Student: The target is a bacterial hydrolase: MVIAVDFDGTIVTHEYPNIGKEIPFAIDTLKRLQQSPDNLLVLWTVREGVELKEAVEFCRSRGLEFYAVNKNYPEESAEHPEPRKLKADLFIDDRNLGGLPDWGVIYRMIMNGKFFDPITNDIEPEYQLPKKKGLFKSLFG
The starting minibinder is: MTERERIALELRRMYAKYGMYPAIPEDDDAEVMEEFEESAERNMARYVPDEEDRREIRRLLRRLKRLFQ

Predicted starting complex, target first:
């Protein structure tokens, strides 16, 4: 599966042009997803130039390298000027209609082949959200 | 329920207090467990202010890691 992953608000908190704080377990989860030979990770970000290189290096320094960056595959020509949607099978982005799930939930959805089961409500029933500071709510959207 | 599953359940309860739902290693190799532990330490320093909870999470992680050896 080709998985397109945003950076700001998805891997780190939204502090563009600076790099925010890692969203809990984001890098770990992406590295584990990439261990499956069926998964190819593509970084898909509005960052360009120096800011893009900084985002790529942030991930690389933590052991996460993408199959392609803002491309469908590494050899894709950058000389096609027209905008187009990536041909990814899945998009992970905090601006998706449902927002960004916790990275552990994302892992289960991808690795168990489930995105949503309307009959069973396949979210783990023992998860409890603490009624605490809004910081975590702002981190998870 | 296996010992691994029991520890994972306790870890899930601890993390849920802070709105986190990490994918706790199960049928993974020891390298995955090591990477998870390192990520857990970074996240504890930033997002788990209660020292007692940090100690309990560390205790559970140590017990879990022994099962991957």
């Amino acid at each position: 599966m080709v998985i397109a992953v945003d950076f700001d608000g998805t891997i780190v908190t939204h502090e563009y042009p600076n790099i925010g704080k890692e969203i809990p377990f984001a890098i770990d989860t992406l590295k584990r997803l990439q261990q499956s030979p069926d998964n190819l990770l593509v970084l898909w970000t509005v960052r360009e130039g120096v800011e893009l290189k900084e985002a790529v290096e942030f991930c690389r320094s933590r052991g996460l390298e993408f199959y392609a960056v803002n491309k469908n595959y590494p050899e894709e020509s950058a000389e096609h000027p027209e905008p187009r949607k990536l041909k990814a099978d899945l998009f992970i982005d905090d601006r998706n209609l449902g927002g960004l799930p916790d990275w552990g939930v994302i892992y289960r959805m991808i690795m168990n082949g489930k995105f949503f089961d309307p009959i069973t409500n396949d979210i783990e029933p023992e998860y409890q959200l603490p009624k605490k500071k809004g910081l975590f709510k702002s981190l998870f959207g | 329920m296996t010992e691994r599953e029991r520890i994972a359940l306790e870890l899930r309860r601890m993390y849920a207090k802070y709105g986190m739902y990490p994918a706790i290693p199960e049928d993974d190799d020891a390298e995955v467990m090591e990477e998870f532990e390192e990520s857990a330490e970074r996240n504890m320093a930033r997002y788990v202010p209660d020292e007692e909870d940090r100690r309990e999470i560390r205790r559970l992680l140590r017990r879990l890691k022994r099962l991957f050896q």

Tutor: Structures and outcomes alike are computed by a model, not measured in an assay.

Student: What does F36M do to the binder in the first round?

Tutor: Predicted binding is far weaker. In the starting design, F36 sits on helix 2 and rests against the target's F25, whereas with methionine the model cannot place the binder reliably. Both side chains are hydrophobic, so the shape and rigidity of the ring probably matter. The starting design remains our template, the best so far and the base for each new edit.

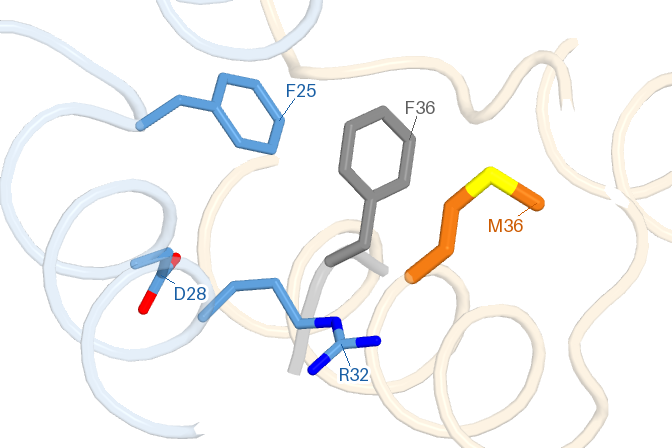
F36M near target F25, D28 and R32, with the old side chain gray, the new one orange and target residues blue. Only one of the repeated predictions is pictured each time, with dashes for its possible hydrogen bonds; some don't hold up in repeat predictions, and the text doesn't count them.

Student: What about Y21F/S39Y?

Tutor: The pair is disfavored by the calculation. In the template, the binder's loop residue Y21 lies against target D102 and makes backbone hydrogen bonds to D102 and G104. S39, on helix 2, fits against target F25 and D28. The variant has no dependable pose, so I cannot separate losing a hydroxyl at 21 from adding bulk at 39.

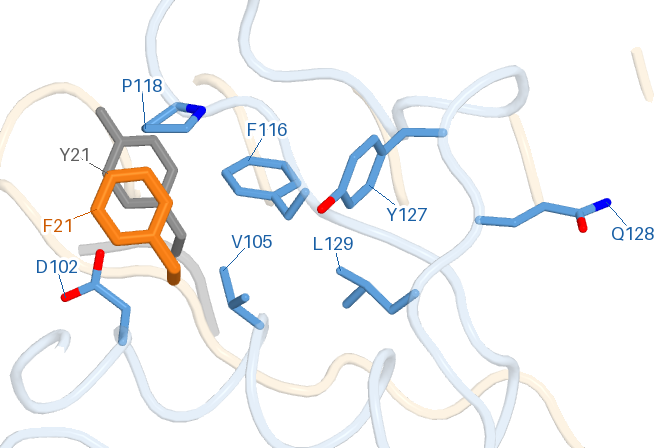
Y21F with target residues including D102, V105 and Y127.

Student: And S39H on its own?

Tutor: That design is less likely to bind, by the model. Histidine puts a ring where the small serine meets target F25 and D28. Crowding is a reasonable inference, although the new complex is too uncertain to show it.

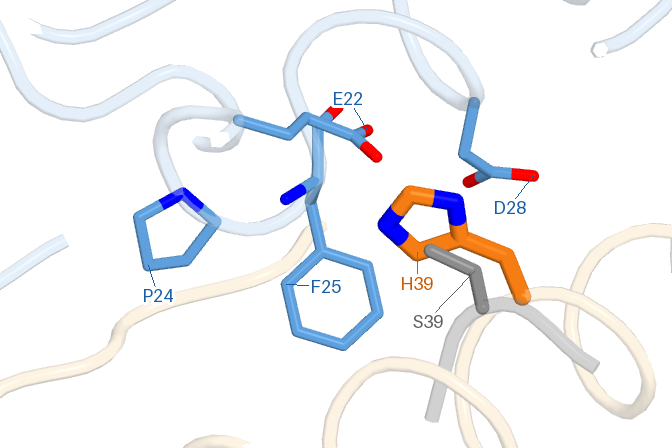
S39H beside target E22, P24, F25 and D28.

Student: How does K17Y fare?

Tutor: It is predicted to be deleterious. K17, on the binder's helix 1, has no lasting contact with the target, and the tyrosine variant settles into no clear pose. The contacts do not explain this loss.

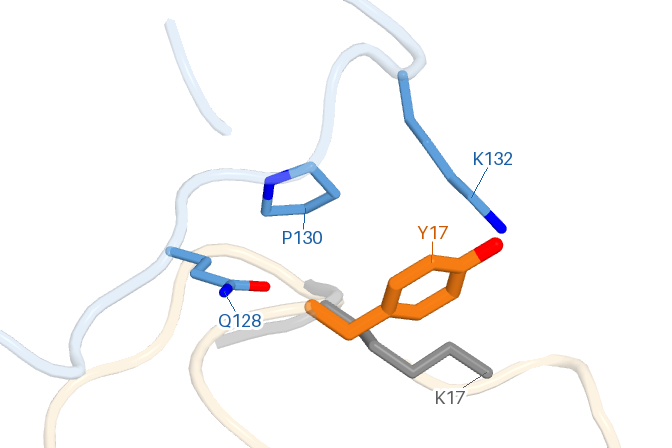
K17Y laid onto the template's pose, with target Q128, P130 and K132.

Student: What happens with R46D?

Tutor: Predicted binding is far stronger, and this becomes the template. The arginine on helix 2 only grazes target E22, while the aspartate lies against target K21. A negative side chain plausibly suits that lysine better than a positive one, though no salt bridge appears. The binder also shifts, and its Y21 gains a backbone hydrogen bond to target R108, so the benefit may extend beyond the edited site.

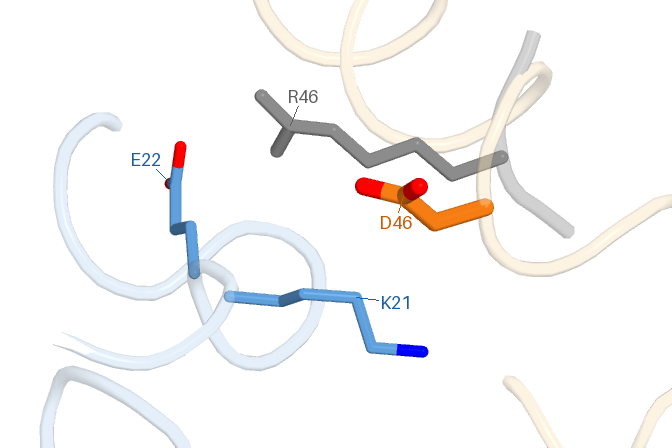
R46D with target K21 and E22.

Student: What does the model make of S39W?

Tutor: It is strongly disfavored, and no reliable complex emerges. Tryptophan is much larger than the serine tucked against target F25 and D28. Together with the histidine result, and the pair containing tyrosine, this suggests there is little room for a ring at binder position 39.

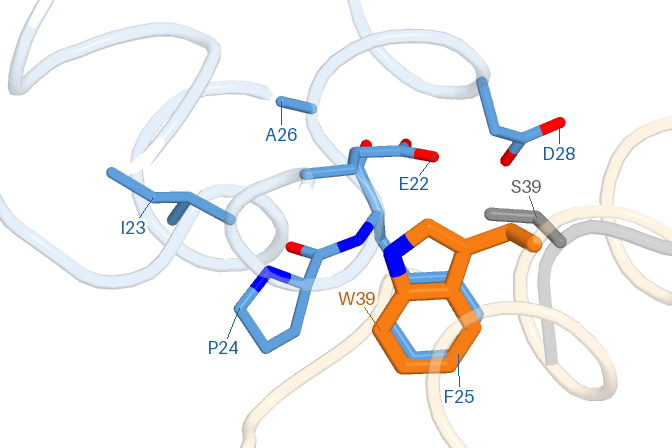
S39W laid onto the template's pose, near target P24, F25, A26 and D28.

Student: How about M14L/E35N?

Tutor: The pair is predicted to be beneficial, and both edits join the template. Position 14, on helix 1, has no persistent target contact with either side chain. On helix 2, E35 forms a salt bridge with target K31 but also sits near the negative charge of target D28. Neutral N35 holds on to K31 through a hydrogen bond. Relief of repulsion is a plausible reason for the gain, but neither edit is tested alone, so neither can take the credit.

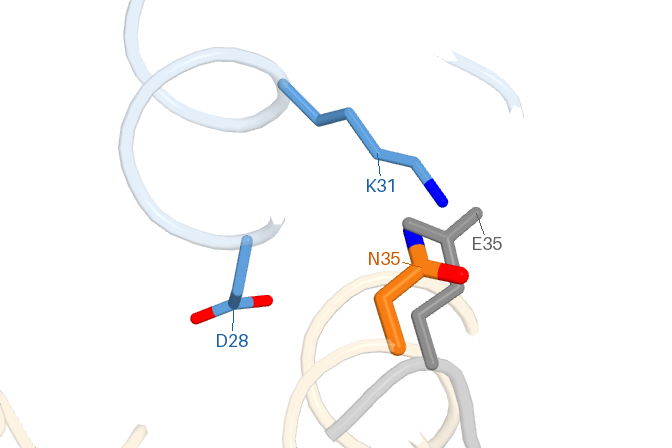
E35N with target D28 and K31.

Student: Where does Y21I land?

Tutor: Predicted binding is weaker. In the template, the tyrosine touches target D102 and Y127, with backbone hydrogen bonds to D102 and R108. Isoleucine keeps the D102 contacts, loses those with Y127 and R108, and picks up target V105 and a backbone bond to G104. As the pose shifts, binder A23 also meets target G104, and binder N43 meets target F25. These new contacts do not add up to a better prediction, so tyrosine stays.

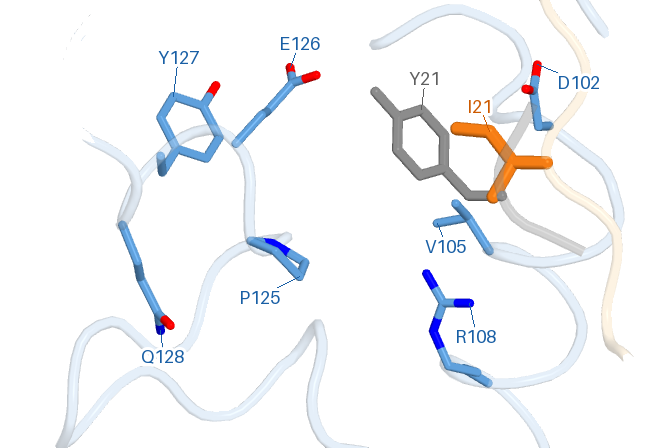
Y21I among target residues including D102, V105, R108 and Y127.

Student: And Y21M, at the same position?

Tutor: That is predicted to be neutral, leaving the template unchanged. Methionine preserves the backbone bonds to target D102 and R108 and the packing against D102, while trading Y127 for V105 and F116. An aromatic ring therefore seems optional here. Perhaps a flexible, unbranched chain suits this loop better than isoleucine, which branches next to the backbone.

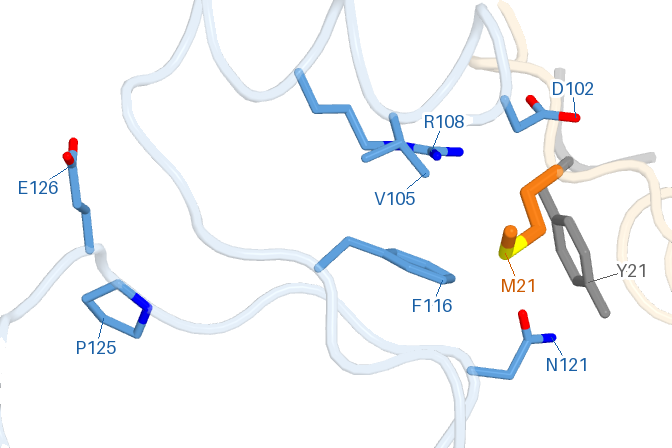
Y21M among target residues including D102, V105, R108 and F116.

Student: What comes of Y15F?

Tutor: The design is more likely to bind, by the model, and the edit is carried forward. Either ring reaches from helix 1 to target F25, and removing the hydroxyl may suit that nonpolar contact. The pose moves as well: binder M20 now touches F25, binder N43 hydrogen bonds to target E22, and binder Y21 exchanges its backbone bond to target D102 for one to G104. Any of these could contribute.

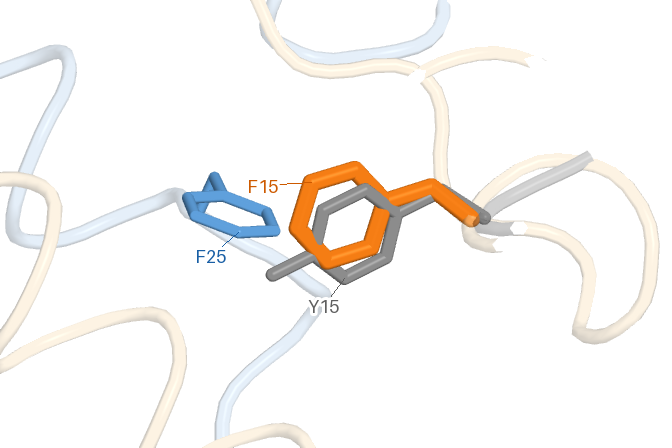
Y15F beside target F25, with the old binder laid onto the new pose.

Student: What is the result for R4K/R12Y?

Tutor: Predicted binding is about the same, so neither edit is kept. Both positions are on helix 1, and neither arginine engages the target consistently. The new K4 also stays clear, and Y12 only brushes target L135, which fits the lack of effect.

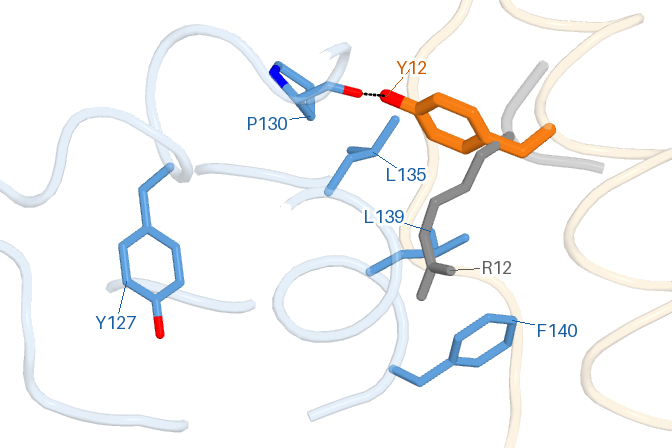
R12Y with target residues including P130, L135 and L139.

Student: And L9Y?

Tutor: The calculation is indifferent to it. Neither leucine nor tyrosine at this helix 1 position keeps in contact with the target, so the ring apparently adds nothing to the interface. The template retains leucine.

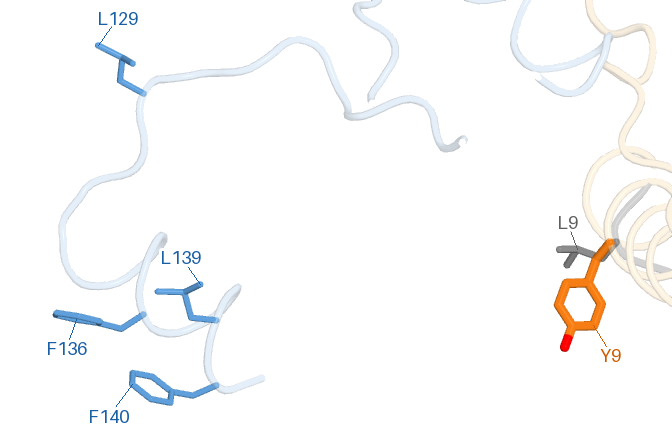
L9Y with target L129, F136, L139 and F140.

Student: What does Y47V do?

Tutor: It makes the design far less likely to bind, by the model. Y47, on helix 2, lies across target K21 and P24 and hydrogen bonds to the backbone of E22. Valine scarcely reaches P24 and has no side-chain group to make that bond. The binder shifts, losing its N35 bond to target K31 and its F36 packing against target D28, while its Y21 backbone bond moves from target G104 back to D102. I infer that tyrosine's reach and hydroxyl help hold the whole helix in position.

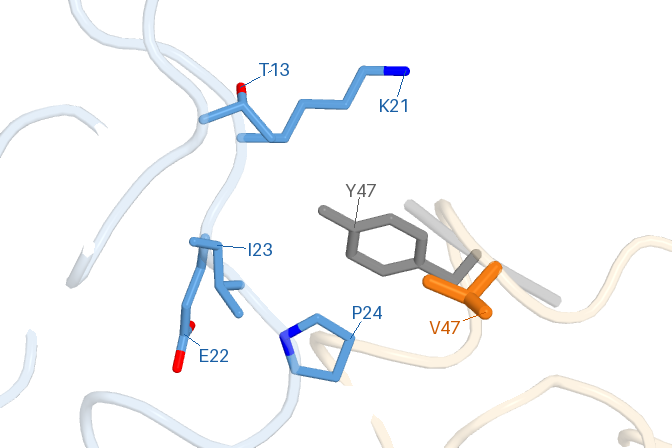
Y47V near target T13, K21, E22, I23 and P24.

Student: What if R12Y is made alone?

Tutor: It comes out neutral in the prediction and is not adopted. Neither the old nor the new side chain has a stable target contact. The hydrogen bond from binder N43 to target E22 disappears without evident cost, suggesting that this particular bond is dispensable.

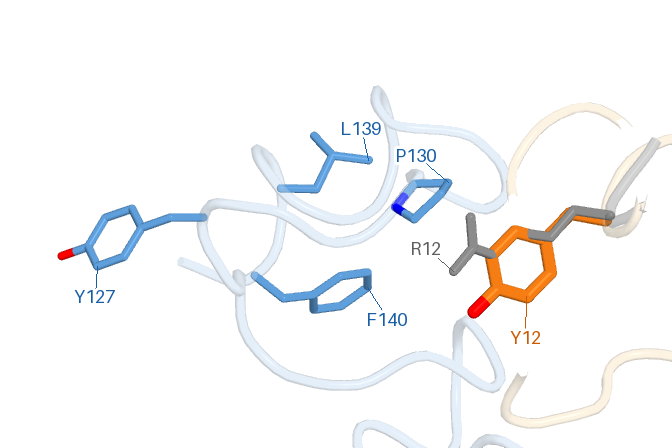
R12Y with target Y127, P130, L139 and F140.

Student: How does F36P compare with the template?

Tutor: It is predicted to be severely deleterious. The template's F36 presses against target F25 and D28 and makes a backbone hydrogen bond to that aspartate, while the variant cannot be placed with confidence. Proline removes the aromatic ring, lacks a backbone NH and tends to disrupt helices, so it may damage both the contact and helix 2 itself.

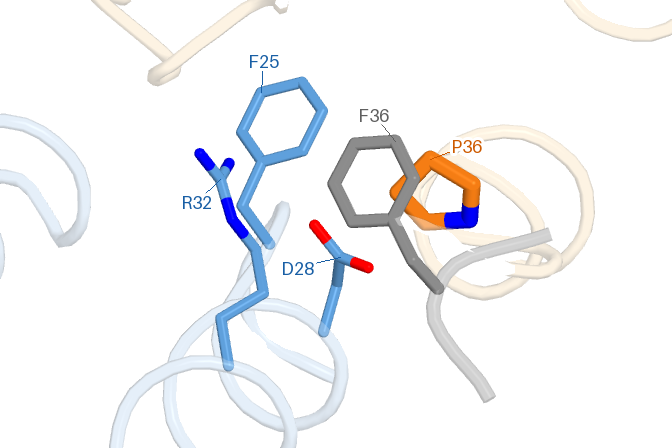
F36P near target F25, D28 and R32.

Student: What about R12M?

Tutor: Predicted binding is essentially unchanged, and so is the template. Methionine, like the arginine it replaces, finds no regular partner on the target. The positive charge at binder position 12 seems to matter little.

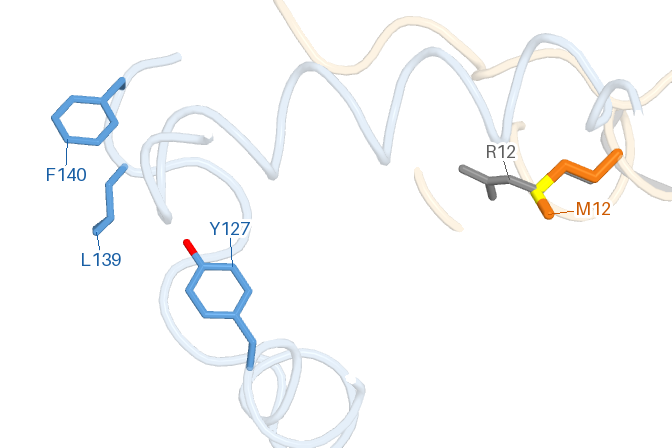
R12M with target Y127, L139 and F140.

Student: And the combination R12Y/A23F?

Tutor: It is neither favored nor disfavored by the calculation, so the template stands. Position 12 again stays out of the interface. In the binder's loop, F23 does what A23 does, contacting target Y107 and making a backbone hydrogen bond to target R32. That bond needs no particular side chain, which may be why the larger residue is tolerated without a gain.

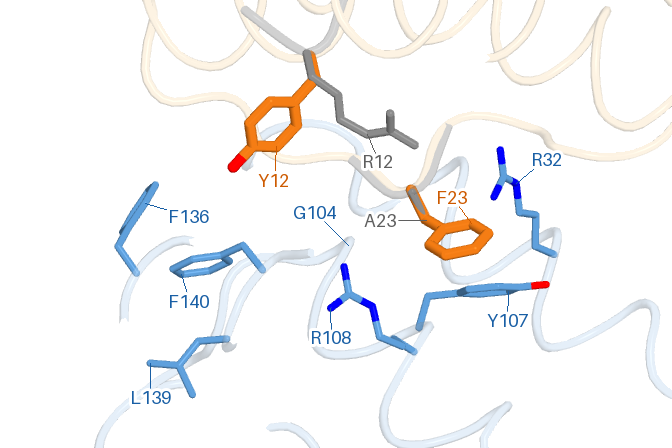
R12Y/A23F with target residues including R32, Y107, L139 and F140.

Student: How does F36V/N43F turn out?

Tutor: The calculation strongly disfavors it, and the pose becomes uncertain. Valine removes the ring that meets target F25 and D28. Phenylalanine at 43 removes the amide that hydrogen bonds to target E22 and the backbone of F25. The other edits at 36 make valine a suspect, but this round cannot divide the loss between the two.

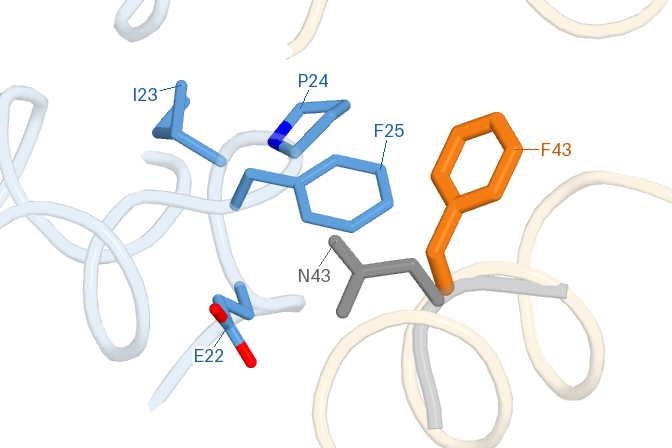
N43F laid onto the template's pose, beside target E22, I23, P24 and F25.

Student: Which design is best overall?

Tutor: The template carrying M14L/Y15F/E35N/R46D. Its modelled interface is confident, and its predicted binding is far stronger than that of the start. Its sequence is: MTERERIALELRRLFAKYGMYPAIPEDDDAEVMENFEESAERNMADYVPDEEDRREIRRLLRRLKRLFQ

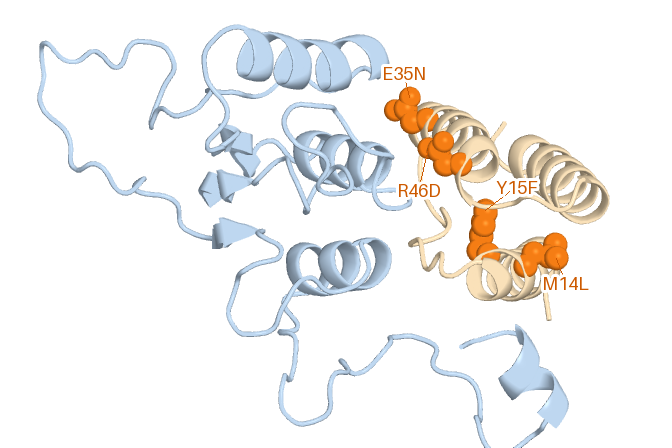
The whole final complex, with the target pale blue, the binder pale orange and side chains that differ from the start as orange spheres.

Student: So what does this target want from a binder?

Tutor: The predictions favor a largely nonpolar surface around the target's P24 and F25, supplied by binder F15, M20, P22, F36, A40 and Y47. They favor phenylalanine at 36, phenylalanine over tyrosine at 15, a small residue such as serine at 39, and a tyrosine at 47 that can both pack and reach the target's backbone.

Around that patch, they prefer aspartate to arginine at 46, beside target K21. Neutral asparagine at 35, near target K31 and D28, is favored too, though only tested together with leucine at 14. The binder's loop attaches through backbone hydrogen bonds at 21 and 23, with tyrosine or methionine acceptable at 21 and alanine or phenylalanine at 23.

The edits tried at binder positions 4, 9 and 12 offer no predicted gain. The ones to avoid, by the model, are removing the aromatic ring at 36 or 47, adding a ring at 39, and placing isoleucine at 21 or tyrosine at 17.